# Fitting a minibinder to an acidic site on a DUF4265 protein

A surface rich in carboxylates is awkward to bind, because each acid that loses its water needs a polar partner in return. This site on a DUF4265 domain-containing protein from Actinomycetes posed that problem, with acids scattered among aromatic and basic residues on its strands and loops.

Target sequence: MRTVFVFPTGERAETVASLDRYLPKQRNPWTLDGNLYIDIEDEQTGYLFSDWDPEDVAILEAAVGHHPTWAVQIDISGRIDGTTEVHRMIALLLEHGGVATDDYTPHPWTLPEILSGAVDGLRFFDFRGYRELTREDERF

Starting 67-residue minibinder: SKFLERMEKRFIRSVVKHAAREGFDPARAEAVIRRLAREAREAGDPNFFTGVDPPDVAEVLRRVLGN

Computed backbone of the complex, before any changes:
């Protein structure tokens, strides 16, 4: 699985309501076509930033102007490309602002950046591009 | 590498989370998955975790840890 974190501007409850409407008859956790696994990760669980380097958390905090206490976690099946599905979910979740992160960089992506293209020669959730860089790193 | 390290950390975090939901001990689940990650890397497949979905994790843990 590959993971995206989404940090919407606004209230946790508004985000939950958006997901409940988009995926009717479901409640946290949600599944999209057995290919995306979506939930709300709250800080009090102890998992939200458990794998983040402190410097990566600081980059996120600078981008959003506070310390996030919750996020949307999206796990994407490795059996699909997932780019179209992720972009649809991000457009829904960031409609009113916020940022998203992928597995590959600490950069907190805004929706305009995701829609408009590359940051430092990479695109948000460019699984193929990041896989090639990973293979090259293994050689060295 | 920084990319590989970040990918592995995120994968392990997601596994531990899904394991806890399935009633597995999170610390034991983490230890098993870190061992499997190391074994795959040594076998020349450091990215196989990107192809392992939440249902696959539960199956592996059930086999190794019993549930």
């Amino acid at each position: 699985m590959r993971t995206v974190f989404v940090f919407p501007t606004g209230e946790r409850a508004e985000t939950v309501a958006s997901l409940d409407r988009y995926l009717p008859k479901q409640r946290n956790p949600w599944t999209l076509d057995g290919n995306l696994y979506i939930d709300i990760e709250d800080e009090q669980t102890g998992y939200l930033f458990s794998d983040w380097d402190p410097e990566d958390v600081a980059i996120l905090e600078a981008a959003v102007g506070h310390h996030p206490t919750w996020a949307v976690q999206i796990d994407i099946s490795g059996r699909i490309d997932g780019t179209t599905e992720v972009h649809r979910m991000i457009a829904l979740l960031l409609e009113h602002g916020g940022v998203a992160t992928d597995d590959y960089t600490p950069h907190p992506w805004t929706l305009p950046e995701i829609l408009s293209g590359a940051v430092d020669g990479l695109r948000f959730f460019d699984f193929r591009g990041y896989r090639e860089l990973t293979r090259e790193d293994e050689r060295f | 590498s920084k990319f590989l390290e970040r990918m592995e950390k995120r994968f392990i975090r997601s596994v531990v989370k899904h394991a806890a939901r399935e009633g597995f001990d999170p610390a034991r689940a983490e230890a098993v998955i870190r061992r499997l990650a190391r074994e795959a890397r040594e076998a020349g497949d450091p990215n196989f975790f990107t192809g392992v979905d939440p249902p696959d994790v539960a199956e592996v843990l059930r086999r190794v840890l019993g549930n």

All structures and outcomes here were computed, and none was confirmed by experiment. The binder's first helix lay across the target's strands and neighbouring loops. Each candidate carried one mutation and was compared with the working design, the best sequence up to that point.

## The first helix and the edges of the site

The first candidate changed binder Phe11 to Trp, at a position that rested against target Met1. Predicted affinity was higher, and the mutation was kept. Trp11 had the same partner, while a few contacts elsewhere lapsed, including binder Ser14's hydrogen bond to target Thr3. The broader ring may have covered the methionine better, although the contacts alone did not explain the gain.

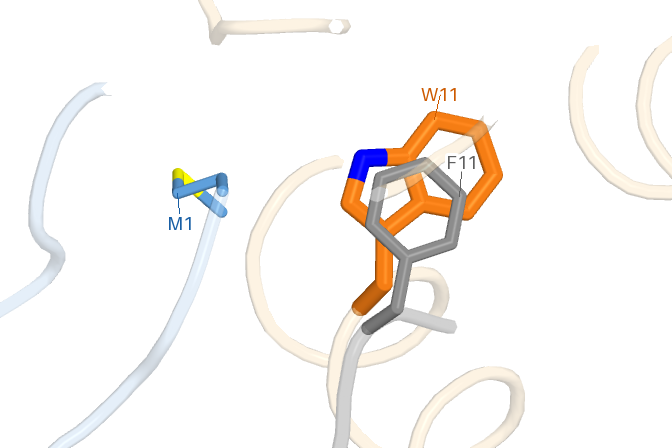
Binder Phe11 to Trp beside target Met1, with the old side chain in gray, the new one in orange and the target in blue. In every panel, a dashed line is a polar contact in that particular model; the text follows the consensus of the predictions, so the two can differ.

Binder Phe3, which lay against target Tyr104, Tyr130 and Thr134, was changed to Val. This candidate came out ahead in the prediction and became the working design. Valine still reached both tyrosines but not Thr134, suggesting that a compact side chain fitted this patch more comfortably than a ring.

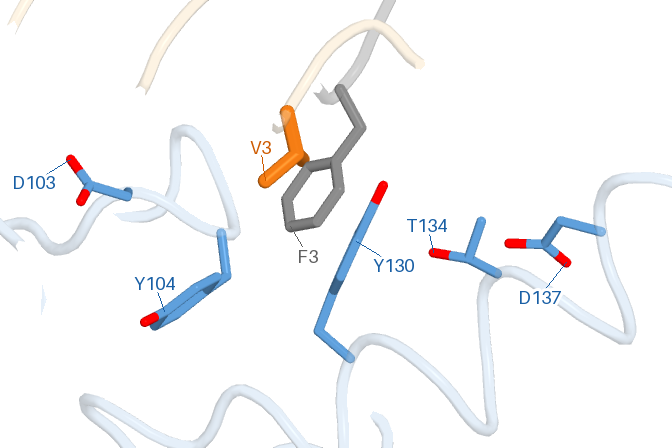
Binder Phe3 to Val among target Tyr104, Tyr130 and Thr134.

Changing binder His18 to Ser replaced a ring that leaned on target Tyr37. The prediction was about level, so histidine stayed. Serine found no lasting partner, while binder Leu4 and Asn47 picked up contact with target Phe140. Either the histidine contributed little or the shifts elsewhere made up for it.

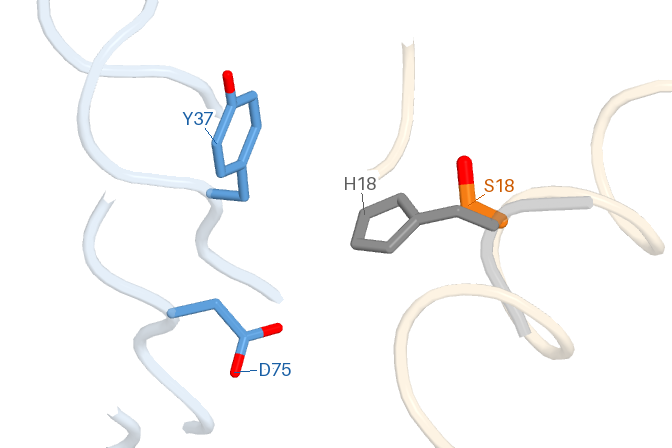
Binder His18 to Ser near target Tyr37 and Asp75.

Next came binder Trp11 to Gln, exchanging the ring on target Met1 for an amide. The predicted loss was large. Gln11 hydrogen-bonded to the Met1 backbone, and polar contacts appeared elsewhere, but these apparently could not replace nonpolar packing. The order of Trp, then Phe, then Gln suggested a preference for a broad hydrophobic face.

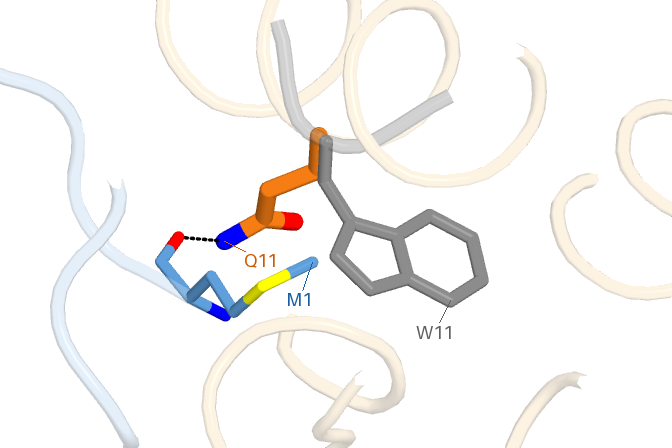
Binder Trp11 to Gln beside target Met1.

Binder Val3 to Thr placed a hydroxyl where valine touched target Tyr104 and Tyr130. Predicted affinity hardly moved, and valine remained. Threonine contacted only Tyr130, while binder His18 gained a hydrogen bond to target Asp75. Since Thr and Val are nearly the same shape, size may have mattered more here than polarity.

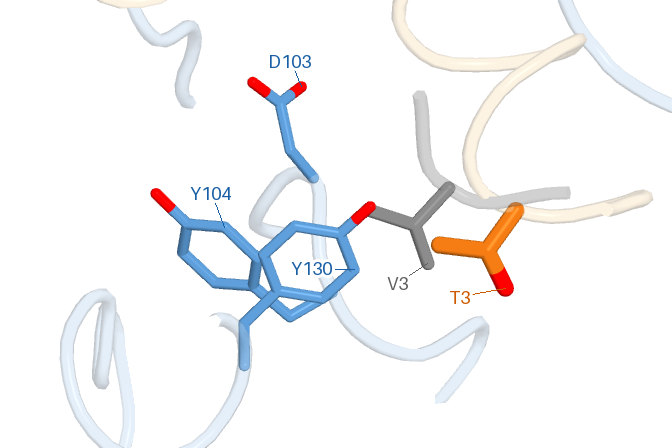
Binder Val3 to Thr with target Asp103, Tyr104 and Tyr130.

## Beside the target's C-terminal tail

Binder Met7 to Arg altered a neutral side chain lying against target Asp103. The result was a predicted gain, and Arg7 joined Val3 and Trp11 in the working design. Arginine kept that contact, formed a salt bridge with target Glu138 and hydrogen-bonded to the Phe140 backbone. Binder Asp45 and Asn47 also engaged this tail, and together these interactions probably outweighed the nearby positive charge of target Arg2.

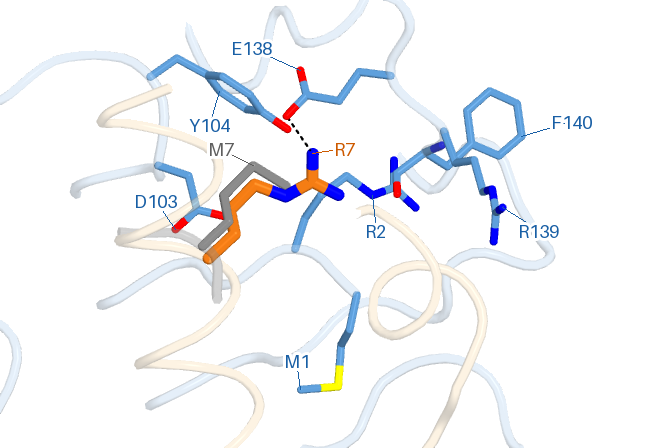
Binder Met7 to Arg among target Arg2, Asp103, Glu138 and Phe140.

Binder Val3 to Ile added a carbon next to target Tyr104 and Tyr130. It ranked lower. Isoleucine touched only Tyr130, and binder Arg7 lost its links to target Glu138 and Phe140. Positions 3 and 7 sit about one helical turn apart, so the added bulk may have disturbed the arginine.

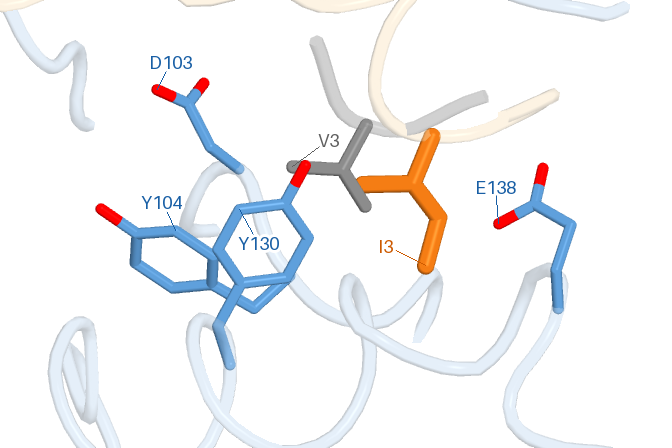
Binder Val3 to Ile with target Tyr104, Tyr130 and Glu138.

## The helix over the target's strands

Binder Val15, which had no persistent contact with the target, was changed to Asn. This candidate came out far behind in the prediction. Asn15 only grazed target Met1, but the binder shifted on the surface and its Arg7 let go of the target's tail. Valine probably supported the binder's own fold, a job poorly suited to a polar residue with low helix propensity.

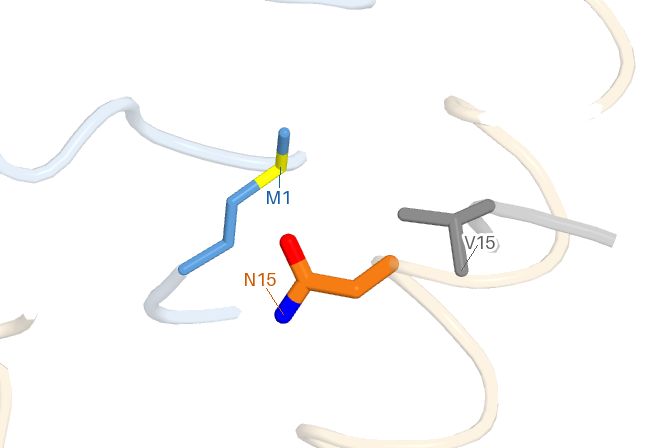
Binder Val15 to Asn near target Met1.

Binder Lys17 to Gln neutralised a residue that formed salt bridges with target Asp39 and Glu41 and a hydrogen bond with Gln73. Predicted affinity was lower. Glutamine offered just a hydrogen bond to Glu41, likely a poor substitute for a positive charge between neighbouring acids.

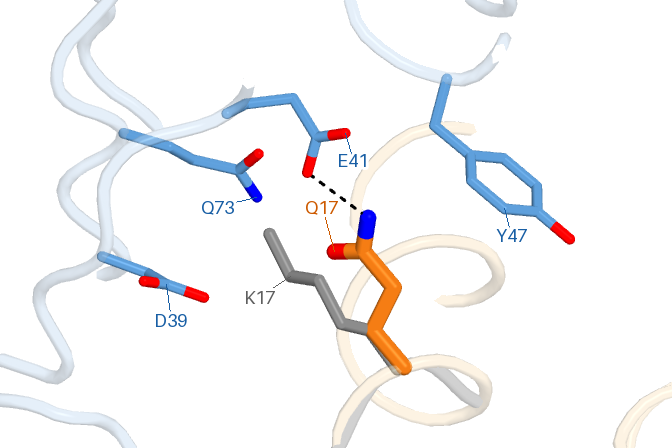
Binder Lys17 to Gln facing target Asp39, Glu41 and Gln73.

Another candidate changed binder Arg10 to Lys. The arginine lay across target Thr3 and Phe5, paired with Asp51 and Asp103, and hydrogen-bonded to the Asp102 backbone. The swap brought a predicted loss. Lysine retained Thr3, Phe5 and Asp103 but gave up Asp51 and Asp102, presumably because its amine could not span as many partners as the broad guanidinium group.

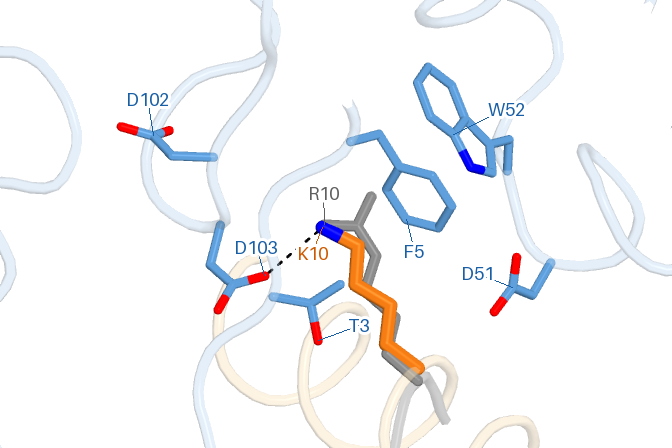
Binder Arg10 to Lys among target Phe5, Asp51, Asp102 and Asp103.

## The binder's third helix and following loop

Binder Asp53 to Ala shortened a loop residue that hydrogen-bonded to target Tyr37 and Ser77 and formed a salt bridge with Arg79. It ranked far lower. Alanine merely brushed target Gly78, the binder changed position, and its Arg7 came away from target Glu138 and Phe140. The carboxylate appeared to anchor this side of the interface.

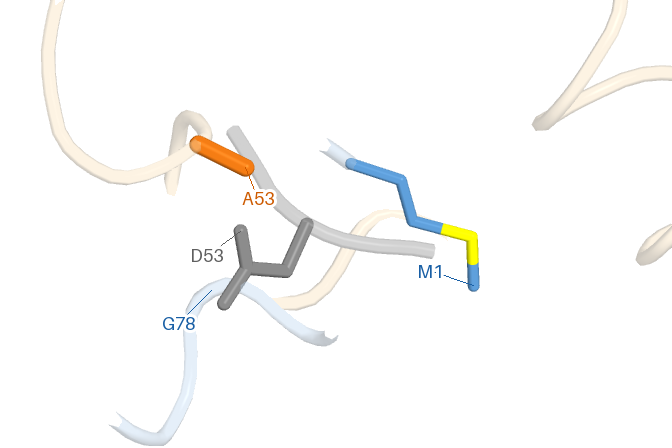
Binder Asp53 to Ala near target Met1 and Gly78, with the old binder superimposed on the new pose.

Binder Phe48 to Ile changed a third-helix residue that made only glancing contact with target Arg139. The candidate came out behind in the prediction. Isoleucine had no regular target partner, and binder Asn47 lost its hydrogen bond to the backbone of target Asp137. The ring may have helped indirectly, by holding its helix in place.

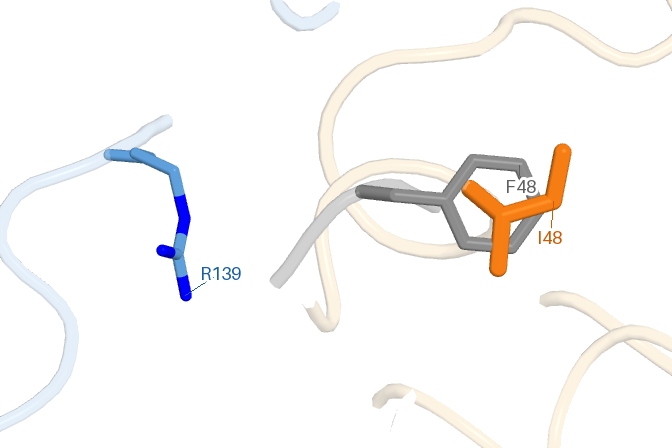
Binder Phe48 to Ile beside target Arg139.

## The binder's N-terminal end and the nearby rim

Binder Arg6, which rested on target Asp103 and hydrogen-bonded to its backbone, was changed to Lys. A predicted loss followed. Lysine paired with the target's Asp53 instead, while binder Lys2 lost its own salt bridge to that acid. The mutation thus seemed to sacrifice the Asp103 contact for a partner that was already served.

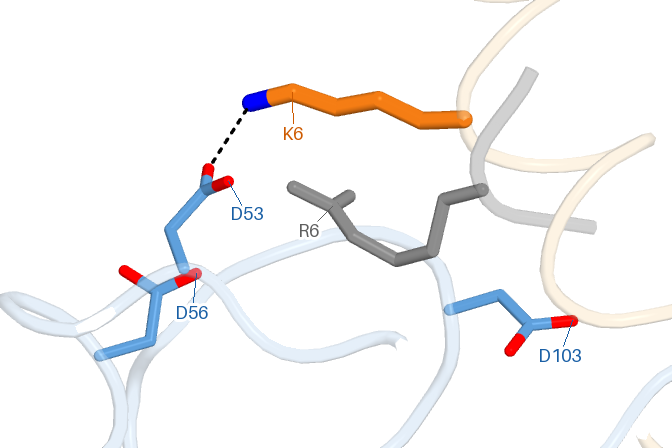
Binder Arg6 to Lys with target Asp53, Asp56 and Asp103.

Binder Val3 to Leu lengthened the side chain facing target Tyr104 and Tyr130. Predicted affinity was lower. Leucine touched both tyrosines, yet binder Arg7 and Arg13 lost hydrogen bonds to the backbones of target Phe140 and Leu48, respectively. With Phe, Ile and Leu each trailing Val, and Thr matching it, limited room was the simplest interpretation.

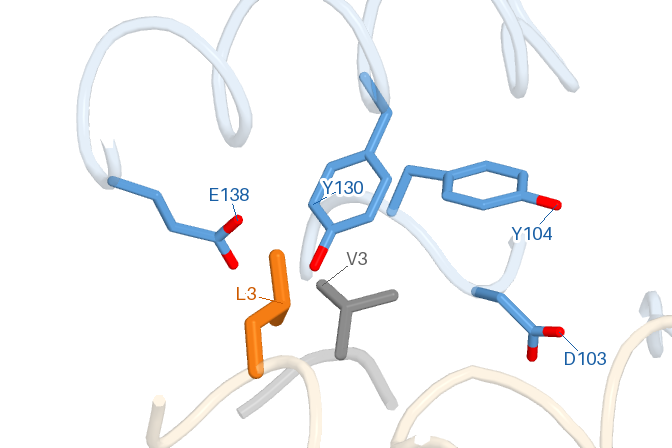
Binder Val3 to Leu near target Tyr104, Tyr130 and Glu138.

Binder Asn47 to Gln extended a third-helix amide that hydrogen-bonded to the backbone of target Asp137. The ranking was essentially unchanged, and asparagine was retained. Glutamine kept that bond and also reached target Glu138 and Arg139, while binder Arg10 lost its bond to target Asp102. Extra contacts on a possibly mobile tail may have been worth little, or been offset by that loss.

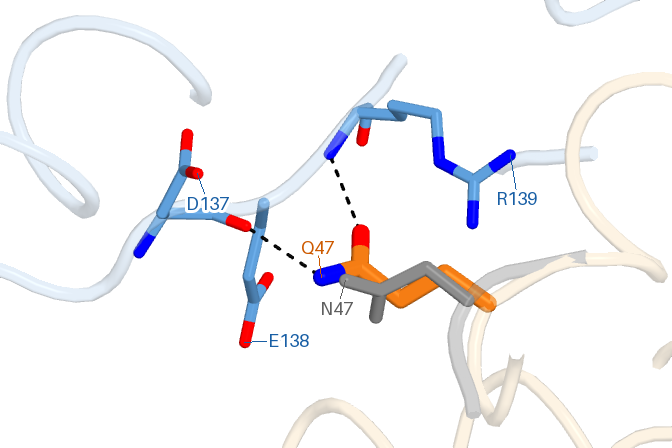
Binder Asn47 to Gln alongside target Asp137, Glu138 and Arg139.

## Charge pairs on and beside the strands

Binder Lys17 to Glu reversed the charge of the residue that engaged target Asp39, Glu41 and Gln73. This candidate ranked lower. Glutamate lost those interactions and lay against target Tyr47, close to the like charge of Glu41. Together with the glutamine result, this pointed to a need for positive charge here.

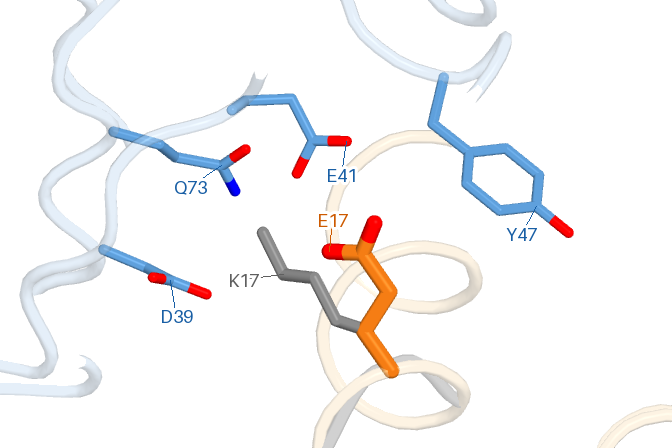
Binder Lys17 to Glu facing target Asp39, Glu41, Tyr47 and Gln73.

Binder Asp53 to Leu put a similarly branched hydrocarbon where the carboxylate met target Tyr37, Ser77 and Arg79. Predicted affinity was much lower. Leucine only rested against Ser77, and several links to the target's tail disappeared. As both Ala and Leu fared badly, the position likely depended on charge and hydrogen bonding more than on filling space.

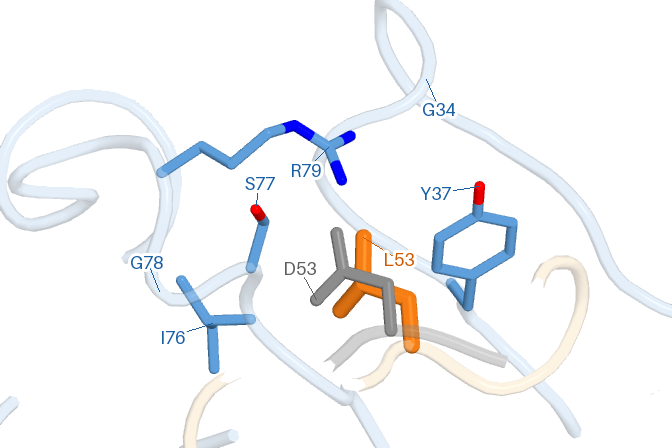
Binder Asp53 to Leu among target Tyr37, Ser77 and Arg79.

## The interface as a whole

The best design combined Phe3 to Val, Met7 to Arg and Phe11 to Trp. It ranked far higher than the start, and its interface was predicted with confidence.

Final sequence: SKVLERREKRWIRSVVKHAAREGFDPARAEAVIRRLAREAREAGDPNFFTGVDPPDVAEVLRRVLGN

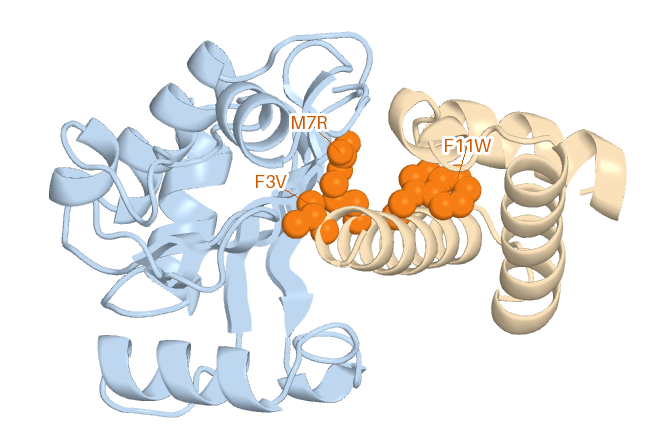
The final complex, with the target in pale blue, the binder in pale orange and the side chains that differ from the start as orange spheres.

The predictions favored a positively charged helix laid along the target's acids. On the binder, that meant arginine over lysine at positions 6 and 10, arginine at 7 to reach the tail, and lysine at 17 between target Asp39 and Glu41. Binder Arg13 and Arg21 also formed modelled salt bridges, but were never varied. Around these charges, the predictions preferred a broad aromatic at binder position 11 against target Met1, a small Val or Thr at 3 beside the tyrosines, and aspartate at 53 facing target Tyr37, Ser77 and Arg79.

The binder changes to avoid, by the same predictions, were extra bulk at 3, a polar amide at 11, a neutral or acidic residue at 17, and a nonpolar one at 53. They also favored keeping binder Val15 and Phe48, which made little or no contact with the target but may have held the contacting residues in place.